Nanobody substitutions against a META domain-containing protein

The target is a META domain-containing protein from Bdellovibrio bacteriovorus: MKFAKSLLVLTVLAGAVTAQAQIESALEVPVSADKMEMTTSKLNGGSFLRFNTGGGQSFSLKCHQGFGDTKLMVFLKGSMMSTQLSSPVENMETCVQHLSGIQEQVNAGAGKVRIEIRHDHTLGVAAIR

The starting nanobody, numbered sequentially along its chain, is: QVQLQESGGGLVQAGGSLRLSCAASGTFSSVDEMGWYRQAPGKERELVAGIDSGGSTTYADSVKGRFTISRDNAKNTVYLQMNSLKPEDTAVYYCAVYAFLREDPEKLEKYWGQGTQVTVSS

Modelled complex:
């Protein structure tokens, strides 16, 4: 029997908890604990997890309370281009807990963050080896 | 650092239409979310409609089907088309935006316009 690693851990943060959405595309970003910075605020501010890669490049995850909804925002800045993605999430507390989980996995040796872009326009974000 | 200029308010008969506009200018890297709030006399300010940079929209239940929010990203301008206006829509309408002063996710700040009066007569 072939086993594909399940992406079930990613469905908790999508805000759509009924079923896994099909994956349209994915990005994998190299990360390391020594270039990781996390700031978390409970007071109307955002919470973010930033990875500084040098050379004007960076990667950030942010929990943002927007107009009407809470969003997980992804910033990927390269030397020639920048990408910004976002996905609704259930609430700020759940979003911040997910960022803390990613931080824990990177500190435990995860070397990449995988960003899955789903057909329903939600994102899956997880630390992987 | 960010200035918001609203226009398009005024006096209109019930059942009529108005179109509000709000242009963002000043020192910023980009404008993320844009939206409209309103405040009637003696009431708290409430969200009317919002739109993000990707075009996803949110509406208060009281305006769904009557109001349409849109934006022109090249002009950093948000619009609110208000149809089938009711006396209950009478309020000061405020433009609001989230803008990045730098390309730094931590520095996403909210800014308010001065407001424009909408009065709907019965």
């Amino acid at each position: 029997m072939k086993f594909a690693k399940s992406l079930l851990v990613l469905t908790v943060l999508a805000g759509a908890v009924t079923a896994q959405a099909q994956i349209e595309s994915a990005l994998e970003v190299p990360v390391s604990a020594d270039k990781m910075e996390m700031t978390t605020s409970k007071l109307n501010g955002g919470s973010f997890l930033r990875f500084n890669t040098g050379g004007g490049q960076s990667f950030s995850l942010k929990c943002h309370q927007g107009f009407g909804d809470t969003k997980l925002m992804v910033f990927l800045k390269g030397s020639m281009m920048s990408t910004q993605l976002s996905s609704p999430v259930e609430n700020m507390e759940t979003c911040v807990q997910h960022l803390s989980g990613i931080q824990e996995q990177v500190n435990a040796g995860a070397g990449k963050v995988r960003i899955e872009i789903r057909h329903d326009h939600t994102l899956g974000v997880a630390a992987i080896r | 650092q960010v200035q918001l200029q609203e226009s398009g308010g005024g006096l209109v008969q019930a059942g009529g239409s108005l179109r509000l506009s709000c242009a963002a200018s000043g020192t910023f890297s980009s404008v993320d979310e844009m939206g409209w709030y309103r405040q009637a006399p003696g009431k708290e300010r409430e969200l009317v409609a919002g739109i993000d940079s990707g075009g996803s929209t949110t509406y208060a239940d009281s305006v769904k089907g009557r109001f349409t929010i849109s934006r022109d990203n090249a002009k950093n301008t948000v619009y609110l088309q208000m149809n089938s206006l009711k006396p209950e829509d009478t309020a000061v309408y405020y433009c609001a935006v989230y803008a990045f002063l730098r390309e730094d996710p931590e520095k996403l700040e909210k800014y308010w316009g001065q407001g424009t009066q909408v009065t709907v007569s019965s």

All structures and binding effects here are computed predictions, and none is an experimental finding.

Round 1. We begin with Glu106→Asp/Lys110→Tyr, both in the binder's CDR3. Glu106 only grazes the target's Phe48, Arg50 and Lys62, while Lys110 rests against its Phe67. Predicted affinity drops sharply, so the starting design remains our baseline. The variant has no reliable pose to inspect. A shorter acid may lose its reach, or a ring may fit poorly beside Phe67, but we cannot separate the two.

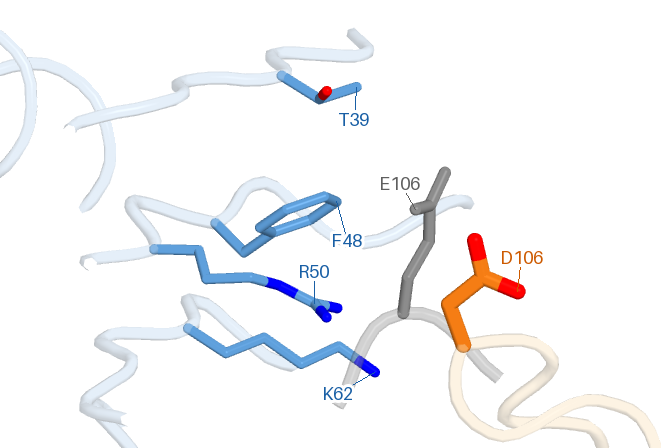
Glu106→Asp laid onto the earlier pose near target Phe48, Arg50 and Lys62, with the old side chain gray, the new one orange and target residues blue. In every panel, a dashed line is a polar contact in that particular model; a bond that most other predictions lack is treated as absent in the text.

Round 2. Next is Asp32→Glu/Pro105→Tyr. In CDR1, Asp32 forms a salt bridge with target Lys71 and a hydrogen bond with Gln84; in CDR3, Pro105 brushes target Phe75. The predicted verdict is an equivalent binder, and the baseline stays. Glu32 gives up both polar contacts, though binder Asp52 picks up Lys71. Tyr105 lies against target Phe75 and Lys77 and hydrogen-bonds to target Ser58 and, through its backbone, Gln84. Gains and losses may simply cancel.

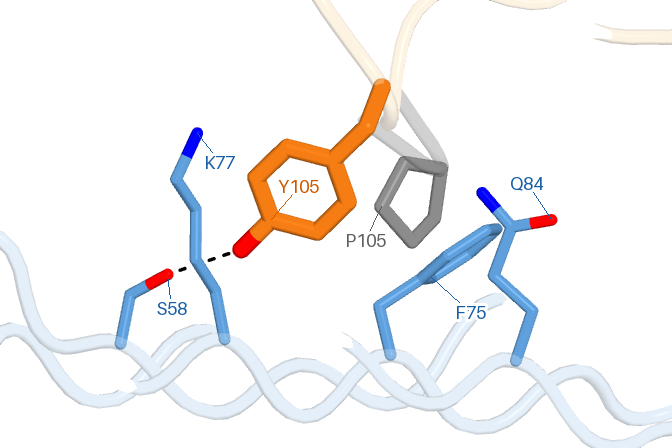
Pro105→Tyr, with the old binder laid onto the new pose, near target Ser58, Phe75, Lys77 and Gln84.

Round 3. Val97→Ile enlarges a CDR3 residue that has only glancing contact with target Phe67. The modelled complex forms about as readily, and we keep valine. Isoleucine is just as marginal to Phe67, so the extra carbon apparently finds nothing to do.

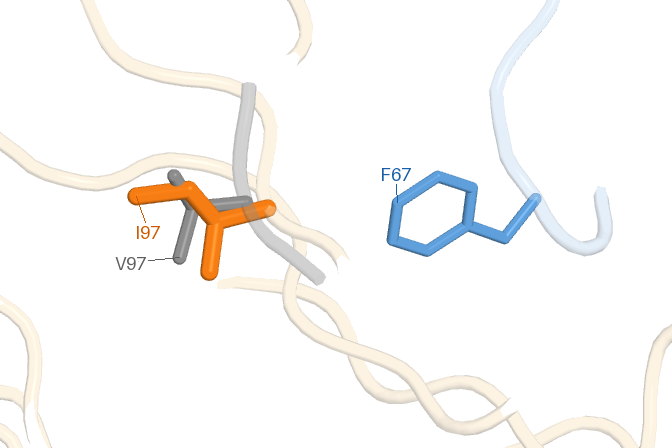
Val97→Ile beside target Phe67.

Round 4. Now take Thr58→Ile/Leu108→Ser. The binder's Thr58, in CDR2, sits against target Gly68, and Leu108, in CDR3, against target His64. Predicted affinity goes down, and the pair is dropped. No dependable pose emerges. We remove a hydroxyl beside a target loop and a hydrophobic side chain beside a strand, and either could be responsible.

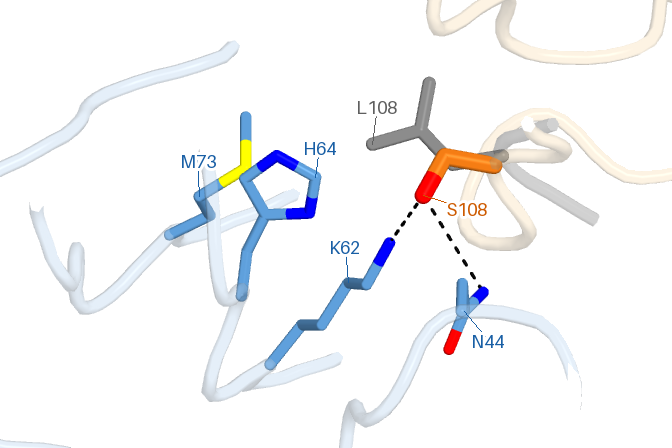
Leu108→Ser near target Asn44, Lys62, His64 and Met73.

Round 5. Ser30→Arg/Asp32→Tyr changes two CDR1 positions. Ser30 has no lasting contact with the target, and Asp32 holds its Lys71 and Gln84. The prediction is an improved binder, which becomes the baseline. Arg30 now hydrogen-bonds to Gln84, Tyr32 packs against target Met73, and binder Asp52 takes over the salt bridge to Lys71, while binder Glu33 loses touch with target Gly66. Plausibly the pair wins by adding a hydrophobic contact while both of the aspartate's partners stay engaged, though neither substitution can claim the credit alone.

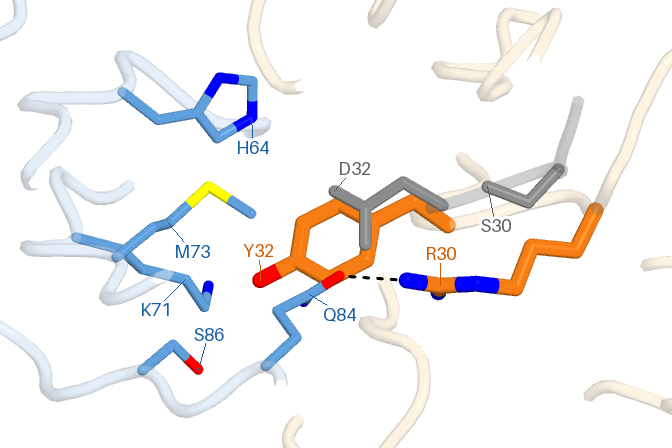
Asp32→Tyr and Ser30→Arg near target Lys71, Met73, Gln84 and Ser86.

Round 6. Gly35→Ser adds a small side chain at the end of CDR1, where glycine hardly reaches target Phe67. In the model, the complex forms about as readily as the baseline's, and glycine stays. Serine does pack against the ring, so there seems to be room for it, but that contact brings no clear benefit here.

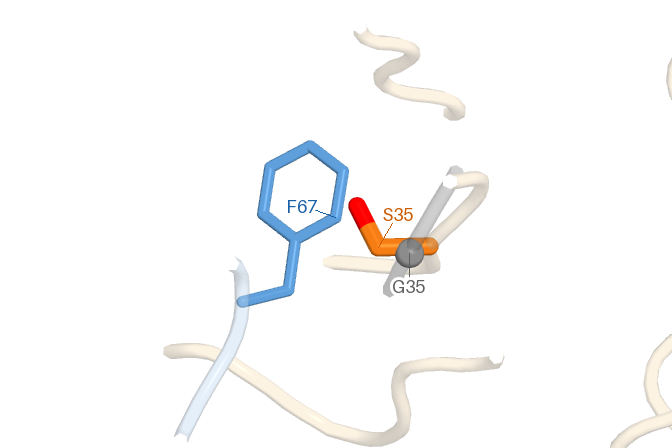
Gly35→Ser beside target Phe67.

Round 7. Gly35→Ile puts a larger, branched side chain at that same lightly touching position. Predicted affinity falls steeply, and the baseline holds. Ile35 contacts target Phe67, but the ring leaves the binder's Tyr37, Leu47 and Ala96 and meets its Asp52 and Thr58 instead. The likely reading is that Phe67 occupies a pocket with position 35 at the bottom. Serine fits underneath it, whereas isoleucine pushes it out.

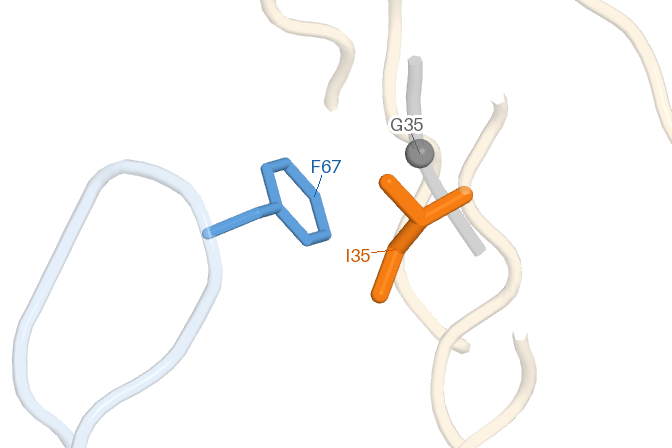
Gly35→Ile beside target Phe67.

Round 8. Thr58→Asn alters a CDR2 residue that, in this baseline, only skims target Phe67 and Gly68. The computed verdict is an improved binder, and we carry it forward. Asn58 hydrogen-bonds to the backbone of Phe67 and packs against Gly68. Loops often leave backbone groups exposed, and asparagine's amide probably reaches one that the shorter threonine cannot use well.

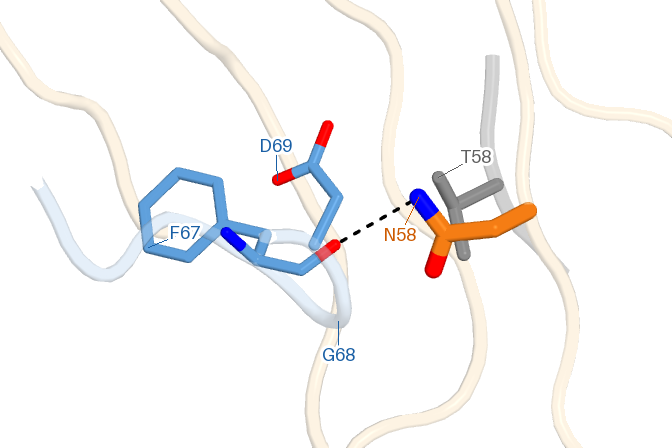
Thr58→Asn beside target Phe67, Gly68 and Asp69.

Round 9. Consider Tyr32→Phe/Gly35→Ile. Tyr32 currently packs against target Met73 and hydrogen-bonds to Ser86, and Gly35 just reaches target Phe67. The complex is predicted to form far less readily, so neither is kept. Phe32 touches Lys71 and Met73 but has no hydroxyl for Ser86. With Ile35 present, Phe67 again shifts away from binder Tyr37 toward Asp52 and position 58. Isoleucine alone already costs heavily, so we learn little about the value of that hydroxyl.

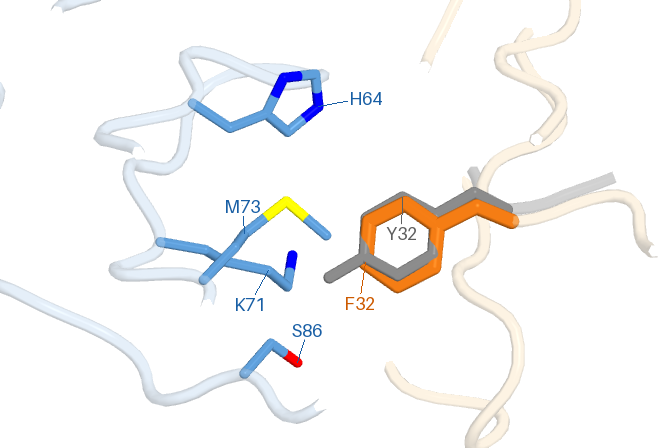
Tyr32→Phe near target His64, Lys71, Met73 and Ser86.

Round 10. Glu33→Tyr/Tyr98→Ile spans CDR1 and CDR3. Glu33 hydrogen-bonds to target His64 and leans on Phe67, close to the like-charged Asp69. Tyr98 packs against His64 and Phe67 and hydrogen-bonds to the backbone of target Gln65. Predicted affinity goes down a long way, and we set the variant aside. Its pose is too uncertain to read. Removing two hydrogen-bonding groups from one patch probably outweighs any relief of repulsion from Asp69.

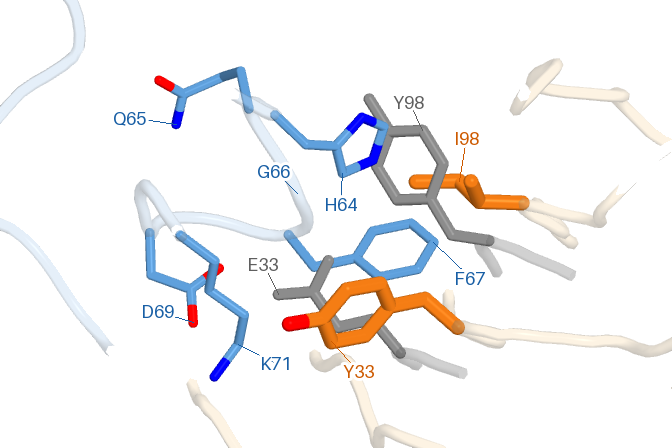
Glu33→Tyr and Tyr98→Ile near target His64, Gln65, Phe67 and Asp69.

Round 11. Thr57→Ala trims a CDR2 residue with no persistent target contact. The model returns an equivalent binder, and the baseline is unchanged. Alanine makes no steady contact either, which suggests this position lies outside the interface. Elsewhere, binder Glu106 stops packing against target Phe48, at no evident cost.

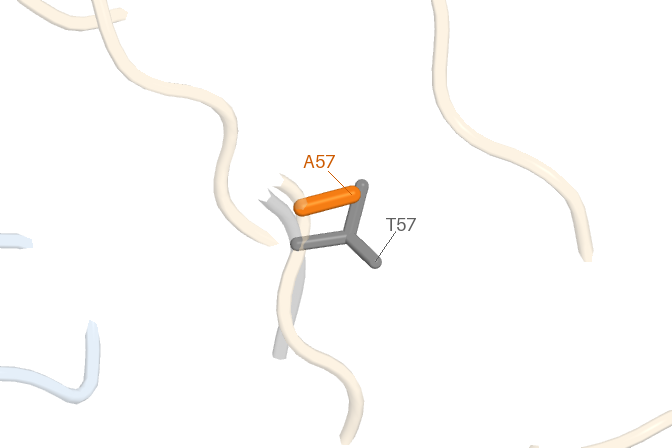
Thr57→Ala, with no target residue close enough to be drawn.

Round 12. Leu108→Ile rearranges a CDR3 side chain that now lies against both His64 and Met73 of the target. The modelled complex forms less readily, so leucine stays. Ile108 keeps His64 but loses Met73. The two residues are equally large and similarly hydrophobic, which points to shape: branching nearer the backbone seems to leave isoleucine unable to span both partners.

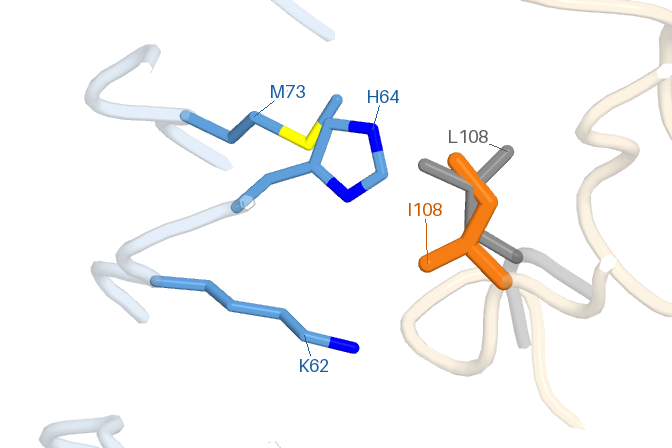
Leu108→Ile near target Lys62, His64 and Met73.

Round 13. Here we have Glu33→His/Glu106→Ile. Glu33 holds target His64 and Phe67 as before. In this baseline, Glu106 forms a salt bridge with target Arg50, hydrogen-bonds to Ser60 and packs against Phe48 and Phe75. Predicted affinity falls a great deal, and both glutamates remain. There is no trustworthy pose for the variant. Losing two acids against a face carrying arginine and lysines is a plausible cause, but we cannot apportion it.

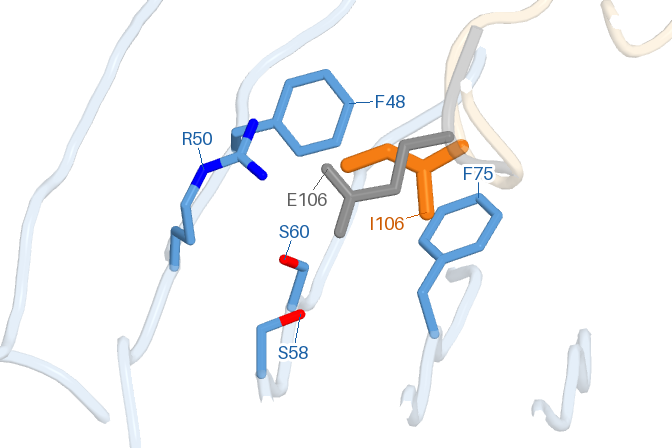
Glu106→Ile laid onto the earlier pose near target Phe48, Arg50, Ser60 and Phe75.

Round 14. Arg30→Phe/Asn58→Val replaces the binder residues that hydrogen-bond to target Gln84 and to the backbone of Phe67. The predicted verdict is a greatly impaired binder, and we do not keep it. Phe30 finds no stable partner, Val58 merely brushes Phe67 and Gly68, and binder Asp52 no longer packs against target Lys71. Neither new side chain can make the old hydrogen bond, and apparently neither offers useful packing in exchange.

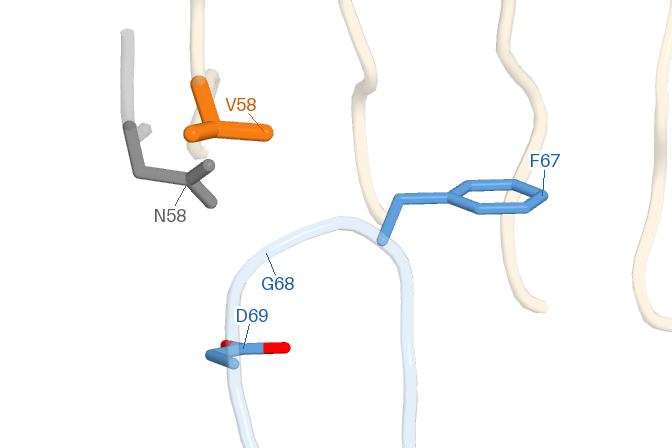
Asn58→Val beside target Phe67, Gly68 and Asp69.

Round 15. Leu108→Trp places a large ring system where leucine meets target His64 and Met73. The complex is expected to form less readily, and the baseline stands. Yet Trp108 keeps both partners and adds target Phe75, so the contacts do not explain the loss. Perhaps the bulk strains the loop; together with the isoleucine result, it suggests a site that suits leucine's particular shape.

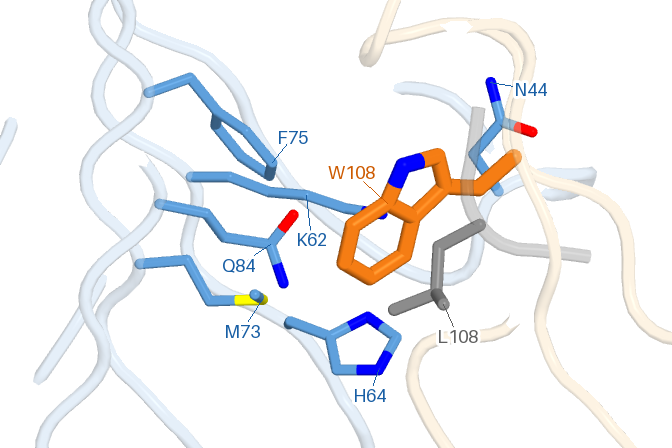
Leu108→Trp near target His64, Met73 and Phe75.

Round 16. Gly35→Ser/Lys107→Asn pairs a glycine that scarcely touches target Phe67 with a CDR3 lysine that has no regular contact. Predicted affinity goes up, and this is our new baseline. Ser35 packs against Phe67, while Asn107 stays clear of the target. Binder Asp104 gains a salt bridge with target Lys77, although Asp52 and Phe100 lose their packing against target Lys71 and Gln84, respectively. Serine alone is neutral on an earlier baseline, so removing a positive charge may help CDR3 settle, but Asn107 is never tested by itself.

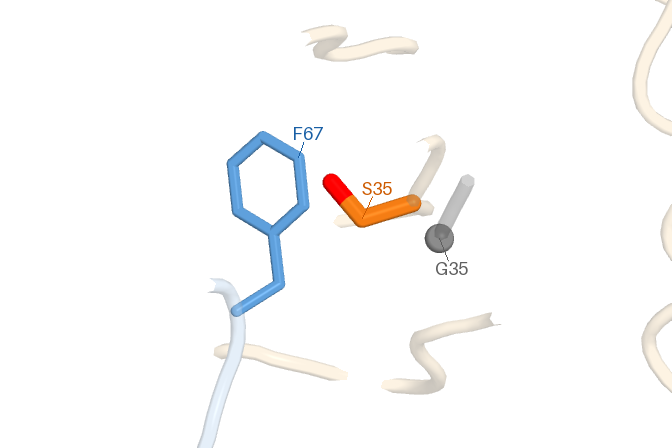
Gly35→Ser beside target Phe67.

Round 17. With Gly50→Arg/Phe100→Pro, we change a CDR2 glycine at the fringe of target Phe67 and a CDR3 ring lying on target Met73 and Phe75. The prediction is a severely impaired binder, so the baseline stays. No convincing pose is found. Arginine could crowd the Phe67 pocket, and proline both removes the aromatic ring and constrains the backbone; either might be enough.

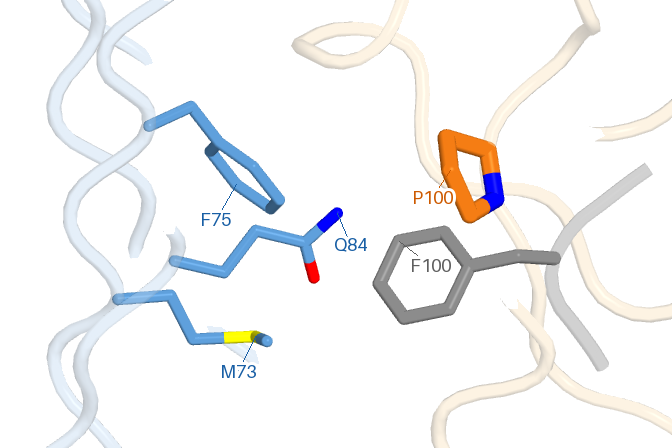
Phe100→Pro near target Met73, Phe75 and Gln84.

Round 18. Phe100→Met changes only the binder ring that covers target Met73 and Phe75. The modelled complex forms much less readily, and phenylalanine is retained. Met100 holds on to Phe75 but loses Met73, and binder Asp104 switches its salt bridge from target Lys77 to Arg50. A flexible hydrophobic chain seems a poor replacement for a broad, rigid ring, which may also help position the rest of CDR3.

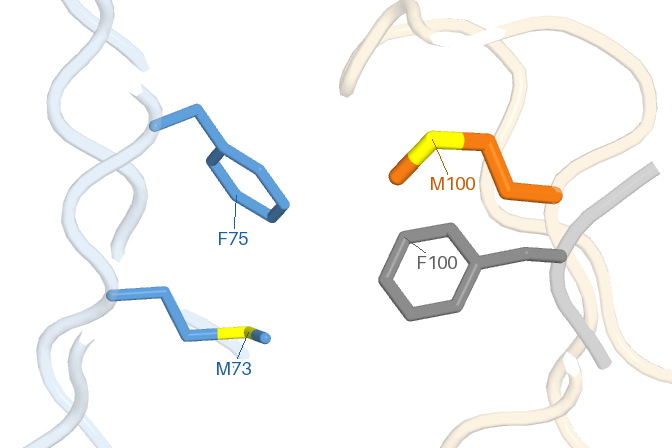
Phe100→Met beside target Met73 and Phe75.

The best design overall comes from round 16 and carries Ser30→Arg/Asp32→Tyr/Gly35→Ser/Thr58→Asn/Lys107→Asn. It is predicted to bind far better than the starting nanobody, with a confidently modelled interface. Its sequence is: QVQLQESGGGLVQAGGSLRLSCAASGTFSRVYEMSWYRQAPGKERELVAGIDSGGSTNYADSVKGRFTISRDNAKNTVYLQMNSLKPEDTAVYYCAVYAFLREDPENLEKYWGQGTQVTVSS

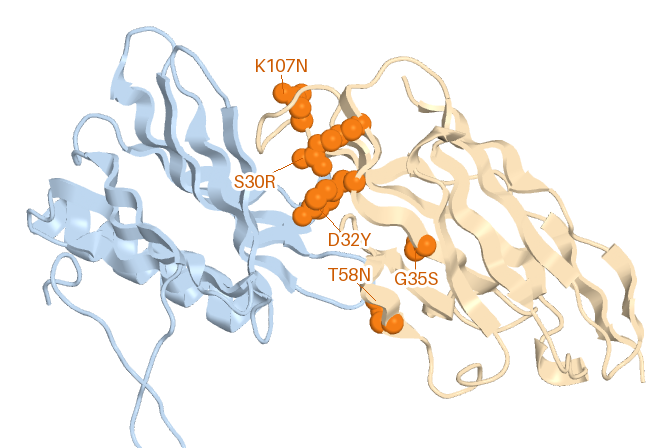
The whole final complex, with the target pale blue, the binder pale orange and the side chains that differ from the start as orange spheres.

So what does this target want? The predictions favor, first, a pocket for its loop residue Phe67, lined by the binder's Glu33, Tyr37, Leu47, Ala96, Tyr98 and Lys110, with a small residue at position 35. Around that pocket they favor hydrogen-bonding side chains: Asn58 to the backbone of target Phe67, Tyr98 to the backbone of Gln65, and Glu33 to His64.

On the target's strands, they favor closely fitted hydrophobic groups, with binder Phe100 across Met73 and Phe75 and Leu108 across His64 and Met73. Tyr32 on Met73 and Arg30 reaching Gln84 are supported as a pair. Binder acids meet the target's positive charges: Glu33 and Asp52 at Lys71, Asp104 at Lys77 and Glu106 at Arg50. The case for keeping those acids rests on modelled contacts and combined substitutions.

The predictions argue against bulk at binder position 35, against giving up the ring at 100, against reshaping or enlarging Leu108, and against trading polar contacts at 30 and 58 together for hydrophobic side chains. On this surface, an added contact appears to help only when it leaves the existing fit undisturbed.